Changing a Minibinder Against Streptomycin Biosynthesis Protein StrF

The target is StrF from Synechococcales, possibly a single domain of it: MGKILNTQQSSVFLVVATRQSARQFSRATLLGQSLRNFSPTLRPKLLLYPNNEGSSLQGLSTIYNLAIEKLPDQGIVAFVHDDLYLHDWHLNQRLEEALRYFDVVGLVGSVTADDDQPSWCFRLDPSLRPKRVEGQRASGYLNHHNPYQPELDVYGTTPHSCRLLDGVFLACRLSTLKNSGLRFDPQFDFHCYDSDFCRSAESLGLRIGTWPISCTHGSLGKFDNAWISQAQLWLRKWHPSSLDKPSAH

The starting binder has 71 residues: GFFSDAFKRLKSGEITPEQAIELLREEKEEVKREGEDIEVFNAQVQHFLARALIRRLITYEDYQEGMKVKQ

Backbone model:
């Protein structure tokens, strides 16, 4: 009993966690606002996890893994922050092109990174304070703040292979996730889940890189005690020896 | 706007990190006097400081001091 069913080109699924209600998402977030500008045939499909606050709060790794289990076996998934405004109406085409070269695609990242580096741009110094890494090549560009008067930051040449990516945007083929077993680690909630995902992908032999996709990021995260705590957890997993030797300087 | 102009001045070296933080403090007092949305302003301060830190325009110590403006 077989009919050839409609074999559509790969769909793009956006997985998004938000504090906002589902009703308010399209107006109250930059991502939601940008999706209103897509034509129905170009608009990515949305898997929204709303009301992520208070007693209902869940970490991004947990949410993203739930989404992977819910999504079909074929297509493209992008894990995207709700404050990323998408300018590129041909997102499907961009990701189809990118995913011929990389298995994990982001907008910004570090080409290289030390083994004890919990994010693409920061490490912990010996006093357990965030320190901007120096001397490493970055890749990507991203507009900041106002999508209607965007301010471009250029971090380096893109597309390019990377060791670590920023978690504002992470895209994969669903078949890659399901065939490789690549997942987010639930112990990371809102920080370092991205660098953990990249290190996990590296350990599975997957290719990681950036692609030029026009976006504006509205609000960068905080580099506070919550970040430090997650970075220490990350180091405990990936480079535990760096926690054993306090600085003499 | 205010944040765009302040960032350009910080990036060019026209103002120091300390001067940028003082501008943020002064603007918060103006936002309070005008009855404008404090939560929106604080989010913009966070974005400004994180962007400056990522671009190596300020130190982490400057970032921590600047973040007190949100308090």
């Amino acid at each position: 009993m077989g009919k050839i069913l409609n074999t559509q080109q790969s769909s793009v699924f956006l997985v998004v966690a938000t504090r906002q209600s589902a009703r308010q998402f399209s107006r109250a977030t930059l991502l939601g606002q940008s999706l209103r500008n897509f034509s129905p045939t170009l608009r990515p499909k949305l898997l929204l996890y709303p009301n992520n606050e208070g007693s209902s709060l869940q970490g991004l790794s947990t949410i993203y893994n739930l989404a992977i289990e819910k999504l079909p076996d074929q297509g493209i998934v992008a894990f995207v922050h709700d404050d990323l405004y998408l300018h590129d109406w041909h997102l499907n085409q961009r990701l189809e092109e990118a995913l011929r070269y990389f298995d994990v695609v982001g907008l910004v990242g570090s080409v290289t990174a030390d083994d004890d580096q919990p994010s693409w741009c920061f490490r912990l110094d010996p006093s357990l304070r965030p320190k901007r890494v120096e001397g490493q090549r970055a890749s990507g560009y991203l507009n900041h703040h106002n999508p209607y008067q965007p301010e471009l930051d250029v971090y380096g040449t893109t597309p390019h292979s990377c060791r670590l990516l920023d978690g504002v945007f992470l895209a994969c083929r669903l078949s890659t996730l399901k065939n490789s077993g690549l997942r987010f680690d639930p112990q990371f909630d809102f920080h370092c889940y991205d660098s953990d995902f990249c290190r996990s992908a590296e350990s599975l032999g997957l290719r990681i890189g950036t692609w030029p996709i026009s976006c504006t990021h509205g609000s960068l995260g905080k580099f506070d005690n919550a970040w430090i705590s997650q970075a220490q957890l990350w180091l405990r997993k990936w480079h535990p020896s760096s926690l054993d030797k306090p600085s003499a300087h | 706007g205010f944040f765009s102009d302040a960032f350009k001045r910080l990036k060019s070296g026209e103002i120091t990190p300390e001067q940028a933080i003082e501008l943020l403090r002064e603007e918060k007092e103006e936002v309070k006097r005008e009855g404008e949305d404090i939560e929106v302003f604080n989010a913009q301060v966070q974005h400004f400081l994180a962007r400056a830190l990522i671009r190596r325009l300020i130190t982490y110590e400057d970032y921590q001091e600047g973040m007190k403006v949100k308090q």

The binder faces the site mainly with helices 3 and 4. There the target offers nonpolar W120, F122, P130, Y155, L220 and F223, acidic E151 and D153, and basic R129, R132 and K222. All structures and binding effects here are model predictions, not experimental findings. Each design alters the baseline, the best binder so far, and is compared with it.

Problem 1. Binder Y60, in helix 4, packs against target P130 and F223 and hydrogen-bonds to the F223 backbone. What follows from changing Y to Q at position 60?

Solution. The modelled interface deteriorates sharply, and no reliable pose emerges. Glutamine can hydrogen-bond, but probably cannot replace the ring's broad packing surface.

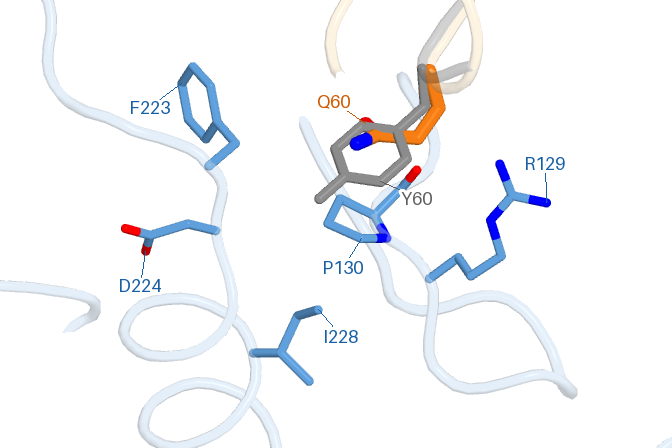
Y to Q at position 60 near target P130 and F223, with the old side chain gray, the new one orange and target residues blue. Only one of the repeated predictions is pictured each time, with dashes for its possible hydrogen bonds; the text counts only contacts that most of the models share.

Problem 2. Binder L53, in helix 3, rests against target F122 and F223. How does L to Y at position 53 fare?

Solution. It scores far below the baseline, with its placement uncertain. A larger, rigid side chain may not fit against these rings.

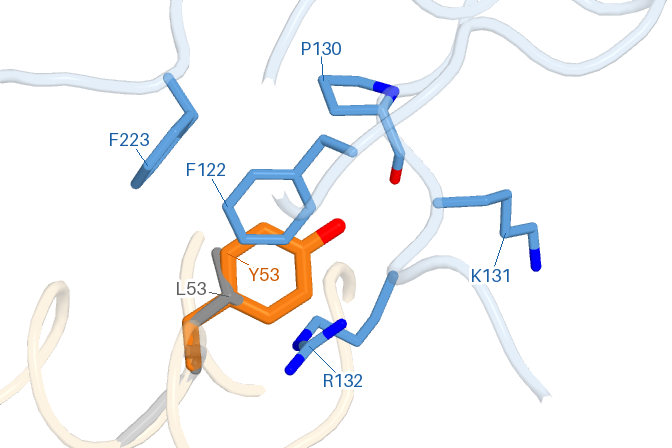
L to Y at position 53, near target F122 and F223.

Problem 3. This design combines R to M at position 56, Y to K at position 60 and K to D at position 70. Loop residue R56 touches like-charged target R132 and hydrogen-bonds to the V133 backbone, Y60 packs on target P130 and F223, and K70 lies near target K222. What happens?

Solution. The design is predicted to bind much more weakly and has no dependable pose. Losing the tyrosine may outweigh any relief of charge repulsion, though the changes cannot be separated.

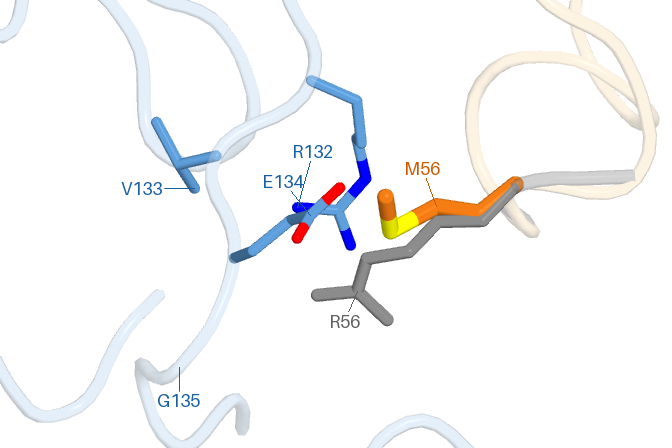
R to M at position 56, near target R132 and V133.

Problem 4. Binder I54, in helix 3, nestles among target W120, F122, Y155 and L220, while its backbone hydrogen-bonds to R132. What does I to M at position 54 do?

Solution. The modelled interaction gets weaker, and the pose becomes uncertain. Long, flexible methionine may suit this pocket less than a compact, branched side chain.

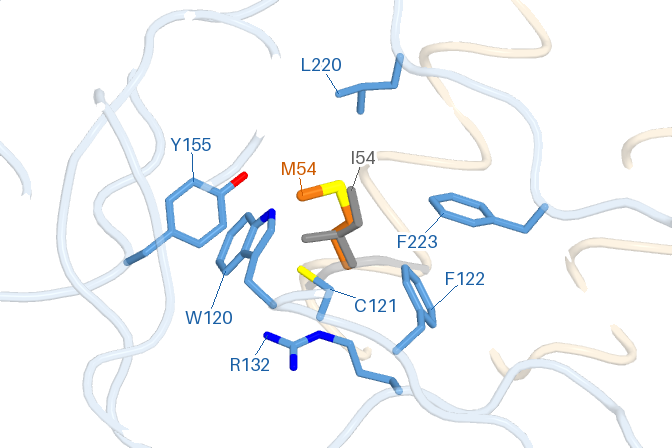
I to M at position 54, among target W120, F122, Y155 and L220.

Problem 5. Take S to Y at position 4, H to Q at position 47 and A to R at position 50. Binder S4 hydrogen-bonds to target E151, H47 to target H144 and the backbone of G218 through L220, and A50 packs on target L220 and F223. What is the result?

Solution. The design is far inferior by the score, without a trustworthy pose. Arginine could crowd alanine's nonpolar niche, but any of these changes might be responsible.

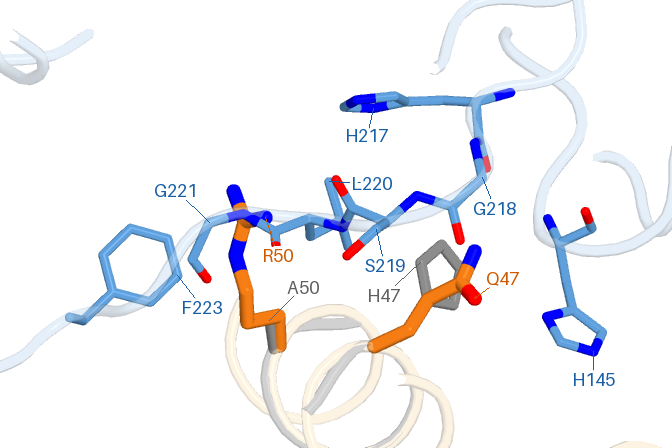
H to Q at position 47 and A to R at position 50, near target G218, S219, L220 and F223.

Problem 6. Binder Q64, in helix 4, only grazes target R129. What comes of Q to E at position 64?

Solution. The modelled interface improves, and this becomes the baseline. E64 forms a salt bridge with R129. Adding a complementary charge at nearly the same size apparently outweighs the packing that binder A50 and L53 lose against target F223.

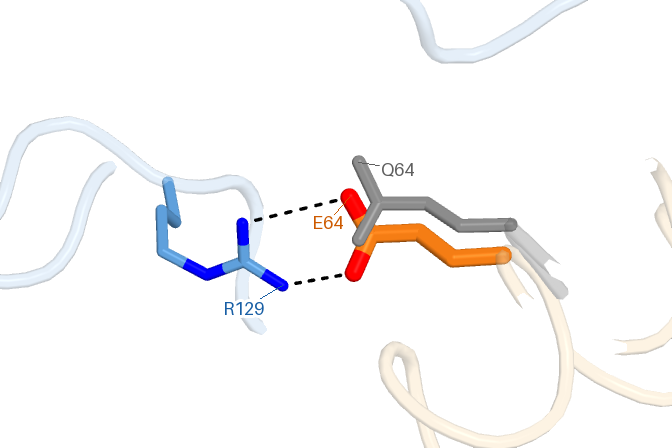
Q to E at position 64, beside target R129.

Problem 7. Consider R to F at position 55, R to K at position 56 and E to K at position 64. Binder R55 and E64 form salt bridges with target D153 and R129 respectively, and R56 touches target R132 and E134. How does this compare?

Solution. It scores far below the baseline and cannot be placed confidently. Lysine facing R129 would turn attraction into repulsion, and phenylalanine offers D153 no polar partner, but neither effect is isolated.

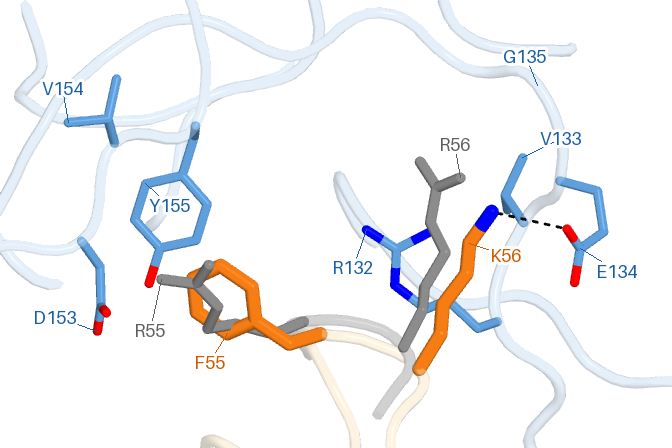
R to F at position 55 and R to K at position 56, near target D153 and R132.

Problem 8. The changes are R to K at position 33, E to K at position 39 and Q to K at position 44. Binder R33 (helix 2) and E39 (helix 3) make no lasting target contact, and Q44 just brushes target H145. What happens?

Solution. The design is predicted to bind more weakly. None of the lysines holds a target contact, and binder I54 loses its packing on target Y155. The contacts offer no clear explanation.

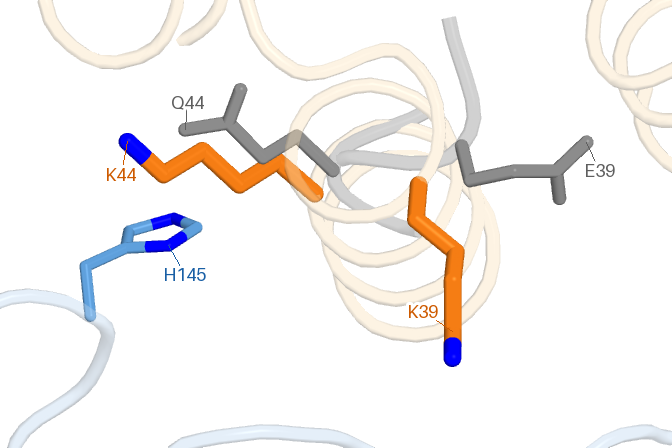
Q to K at position 44 and E to K at position 39, with target H145.

Problem 9. In the baseline, binder I54 touches target W120, F122, Y155, L220 and F223. What about I to V at position 54?

Solution. By the score, this design is inferior. V54 no longer reaches L220 or F223, and binder Q46 and H47 lose hydrogen bonds to the L220 backbone, although A50 regains F223. In this setting, the shorter side chain may hold that target loop less well.

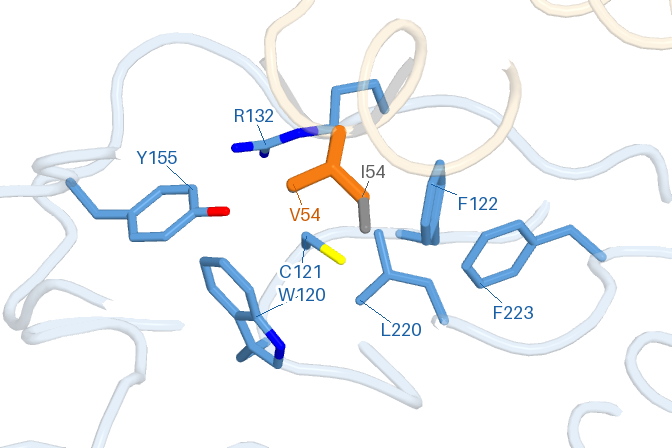
I to V at position 54, among target W120, F122, Y155, L220 and F223.

Problem 10. With E64 present, binder Y60 packs on target R129, P130 and F223. How does Y to Q at position 60 fare here?

Solution. The modelled interaction gets much weaker. Q60 instead touches target K131 and hydrogen-bonds to the R132 backbone, while binder H47 and I54 lose target L220 and Y63 loses its hydrogen bond to F223. The tyrosine seems to help position the whole interface.

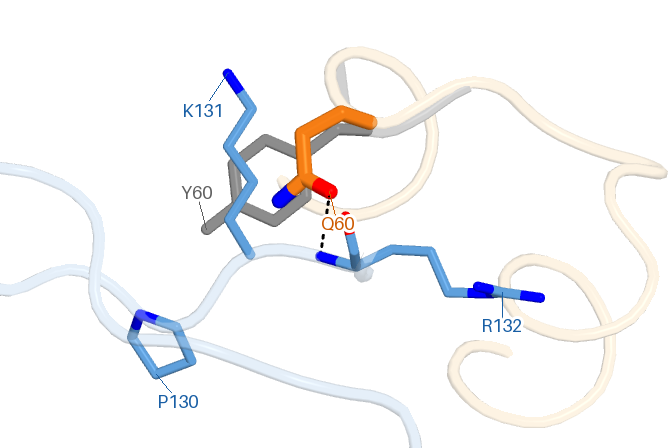
Y to Q at position 60, near target P130, K131 and R132.

Problem 11. This design joins I to V at position 54, R to Q at position 55 and R to G at position 56. Binder I54 fills the aromatic pocket, R55 pairs with target D153, and R56 lies against target R132 and E134. What is the outcome?

Solution. It is predicted to bind more tightly and becomes the baseline. V54 adds target C121 and keeps F223 but loses L220, Q55 hydrogen-bonds to D153, and G56 hardly meets R132. Binder R51 gains a hydrogen bond to target H144, while Q46 and H47 lose some to the target backbone. Removing repulsion near R132 may help. Valine alone scored lower, so the gain probably involves the other changes, though neither is isolated.

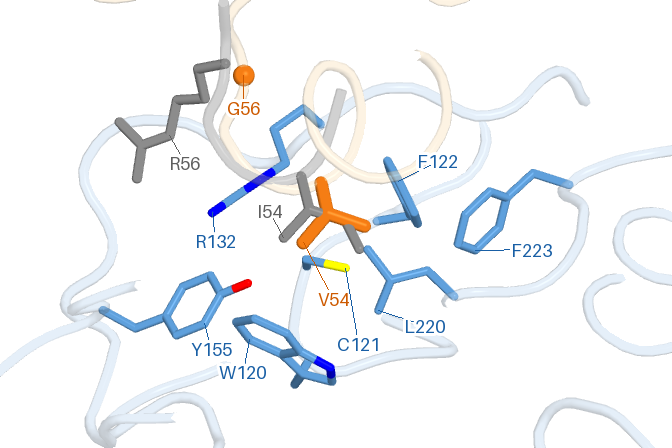
I to V at position 54 and R to G at position 56, near target W120, F122 and R132.

Problem 12. Binder R51, in helix 3, forms salt bridges with target E151 and D153, hydrogen-bonds to H144 and touches L220. What does R to Y at position 51 do?

Solution. The modelled interface deteriorates greatly, leaving no reliable pose. Neutral tyrosine presumably cannot satisfy the acidic pair.

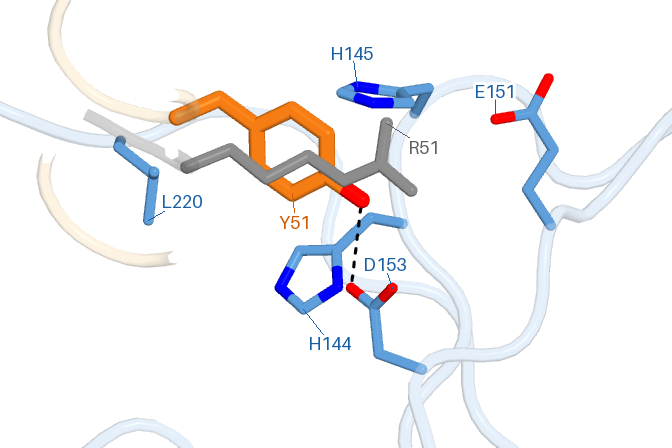
R to Y at position 51, near target H144, E151 and D153.

Problem 13. Binder Y60 still packs on target R129, P130 and F223 and hydrogen-bonds to the F223 backbone. How does Y to L at position 60 compare?

Solution. It scores far below the baseline. L60 keeps R129 and P130 but loses F223, as do binder A50 and V54. Nonpolar character seems insufficient without tyrosine's reach and hydroxyl group.

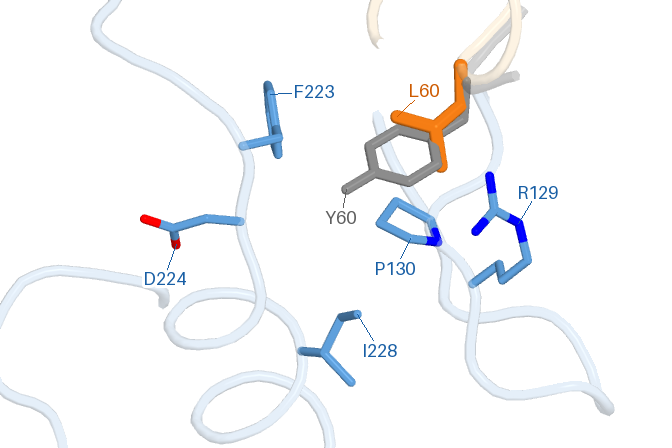
Y to L at position 60, near target R129, P130 and F223.

Problem 14. Binder L53 packs on target F122 and F223. What follows from L to R at position 53?

Solution. Predicted binding is much weaker, and the pose is uncertain. Like tyrosine, arginine is larger and more polar than leucine, which probably suits this spot poorly.

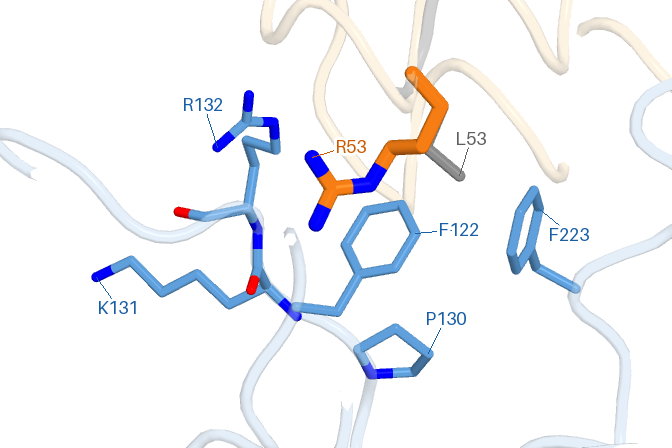
L to R at position 53, near target F122, R132 and F223.

Problem 15. Combine L to I at position 53, Q to V at position 55 and Y to R at position 60. Binder L53 touches target F122 and F223, Q55 hydrogen-bonds to target D153, and Y60 spans target R129, P130 and F223. What happens?

Solution. The modelled interaction gets far weaker, with no convincing pose. Replacing Y60 is a likely contributor, given the single changes there, but the other two may also cost something.

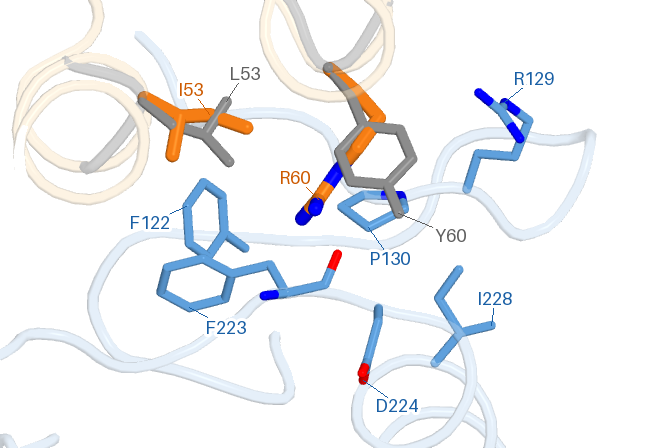
Y to R at position 60 and L to I at position 53, near target F122, R129 and F223.

The best design comes from Problem 11 and carries V54, Q55, G56 and E64. It scores far above the start, with a confidently predicted interface: GFFSDAFKRLKSGEITPEQAIELLREEKEEVKREGEDIEVFNAQVQHFLARALVQGLITYEDYEEGMKVKQ

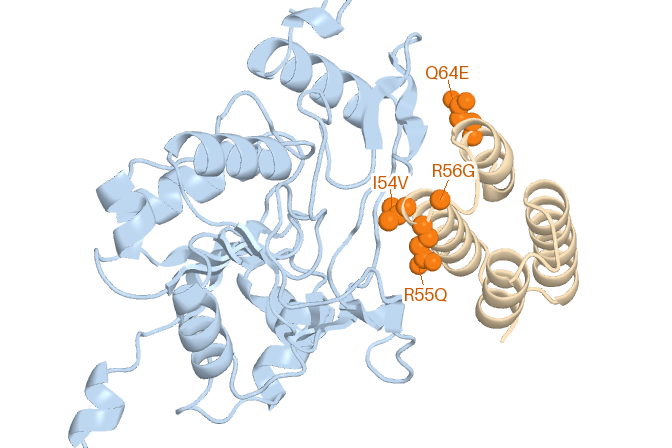
The final complex, with the target pale blue, the binder pale orange and the changed side chains as orange spheres.

The predictions favor a snug nonpolar core: leucine at binder position 53 against target F122 and F223, a branched residue at 54 by target W120 and Y155, and tyrosine at 60 to pack on target F223 and hydrogen-bond to its backbone. Binder H47, A50 and Y63 also line the interface, though none is tested alone.

Around that core, they favor complementary charge: arginine at 51 for target E151 and D153, and glutamate at 64 for target R129, which binder E61 also pairs with. Valine at 54 is favored only alongside glutamine at 55 and glycine at 56. They disfavor replacing binder Y60 or R51, larger polar residues at 53, methionine at 54, and the lysines tried together at 33, 39 and 44.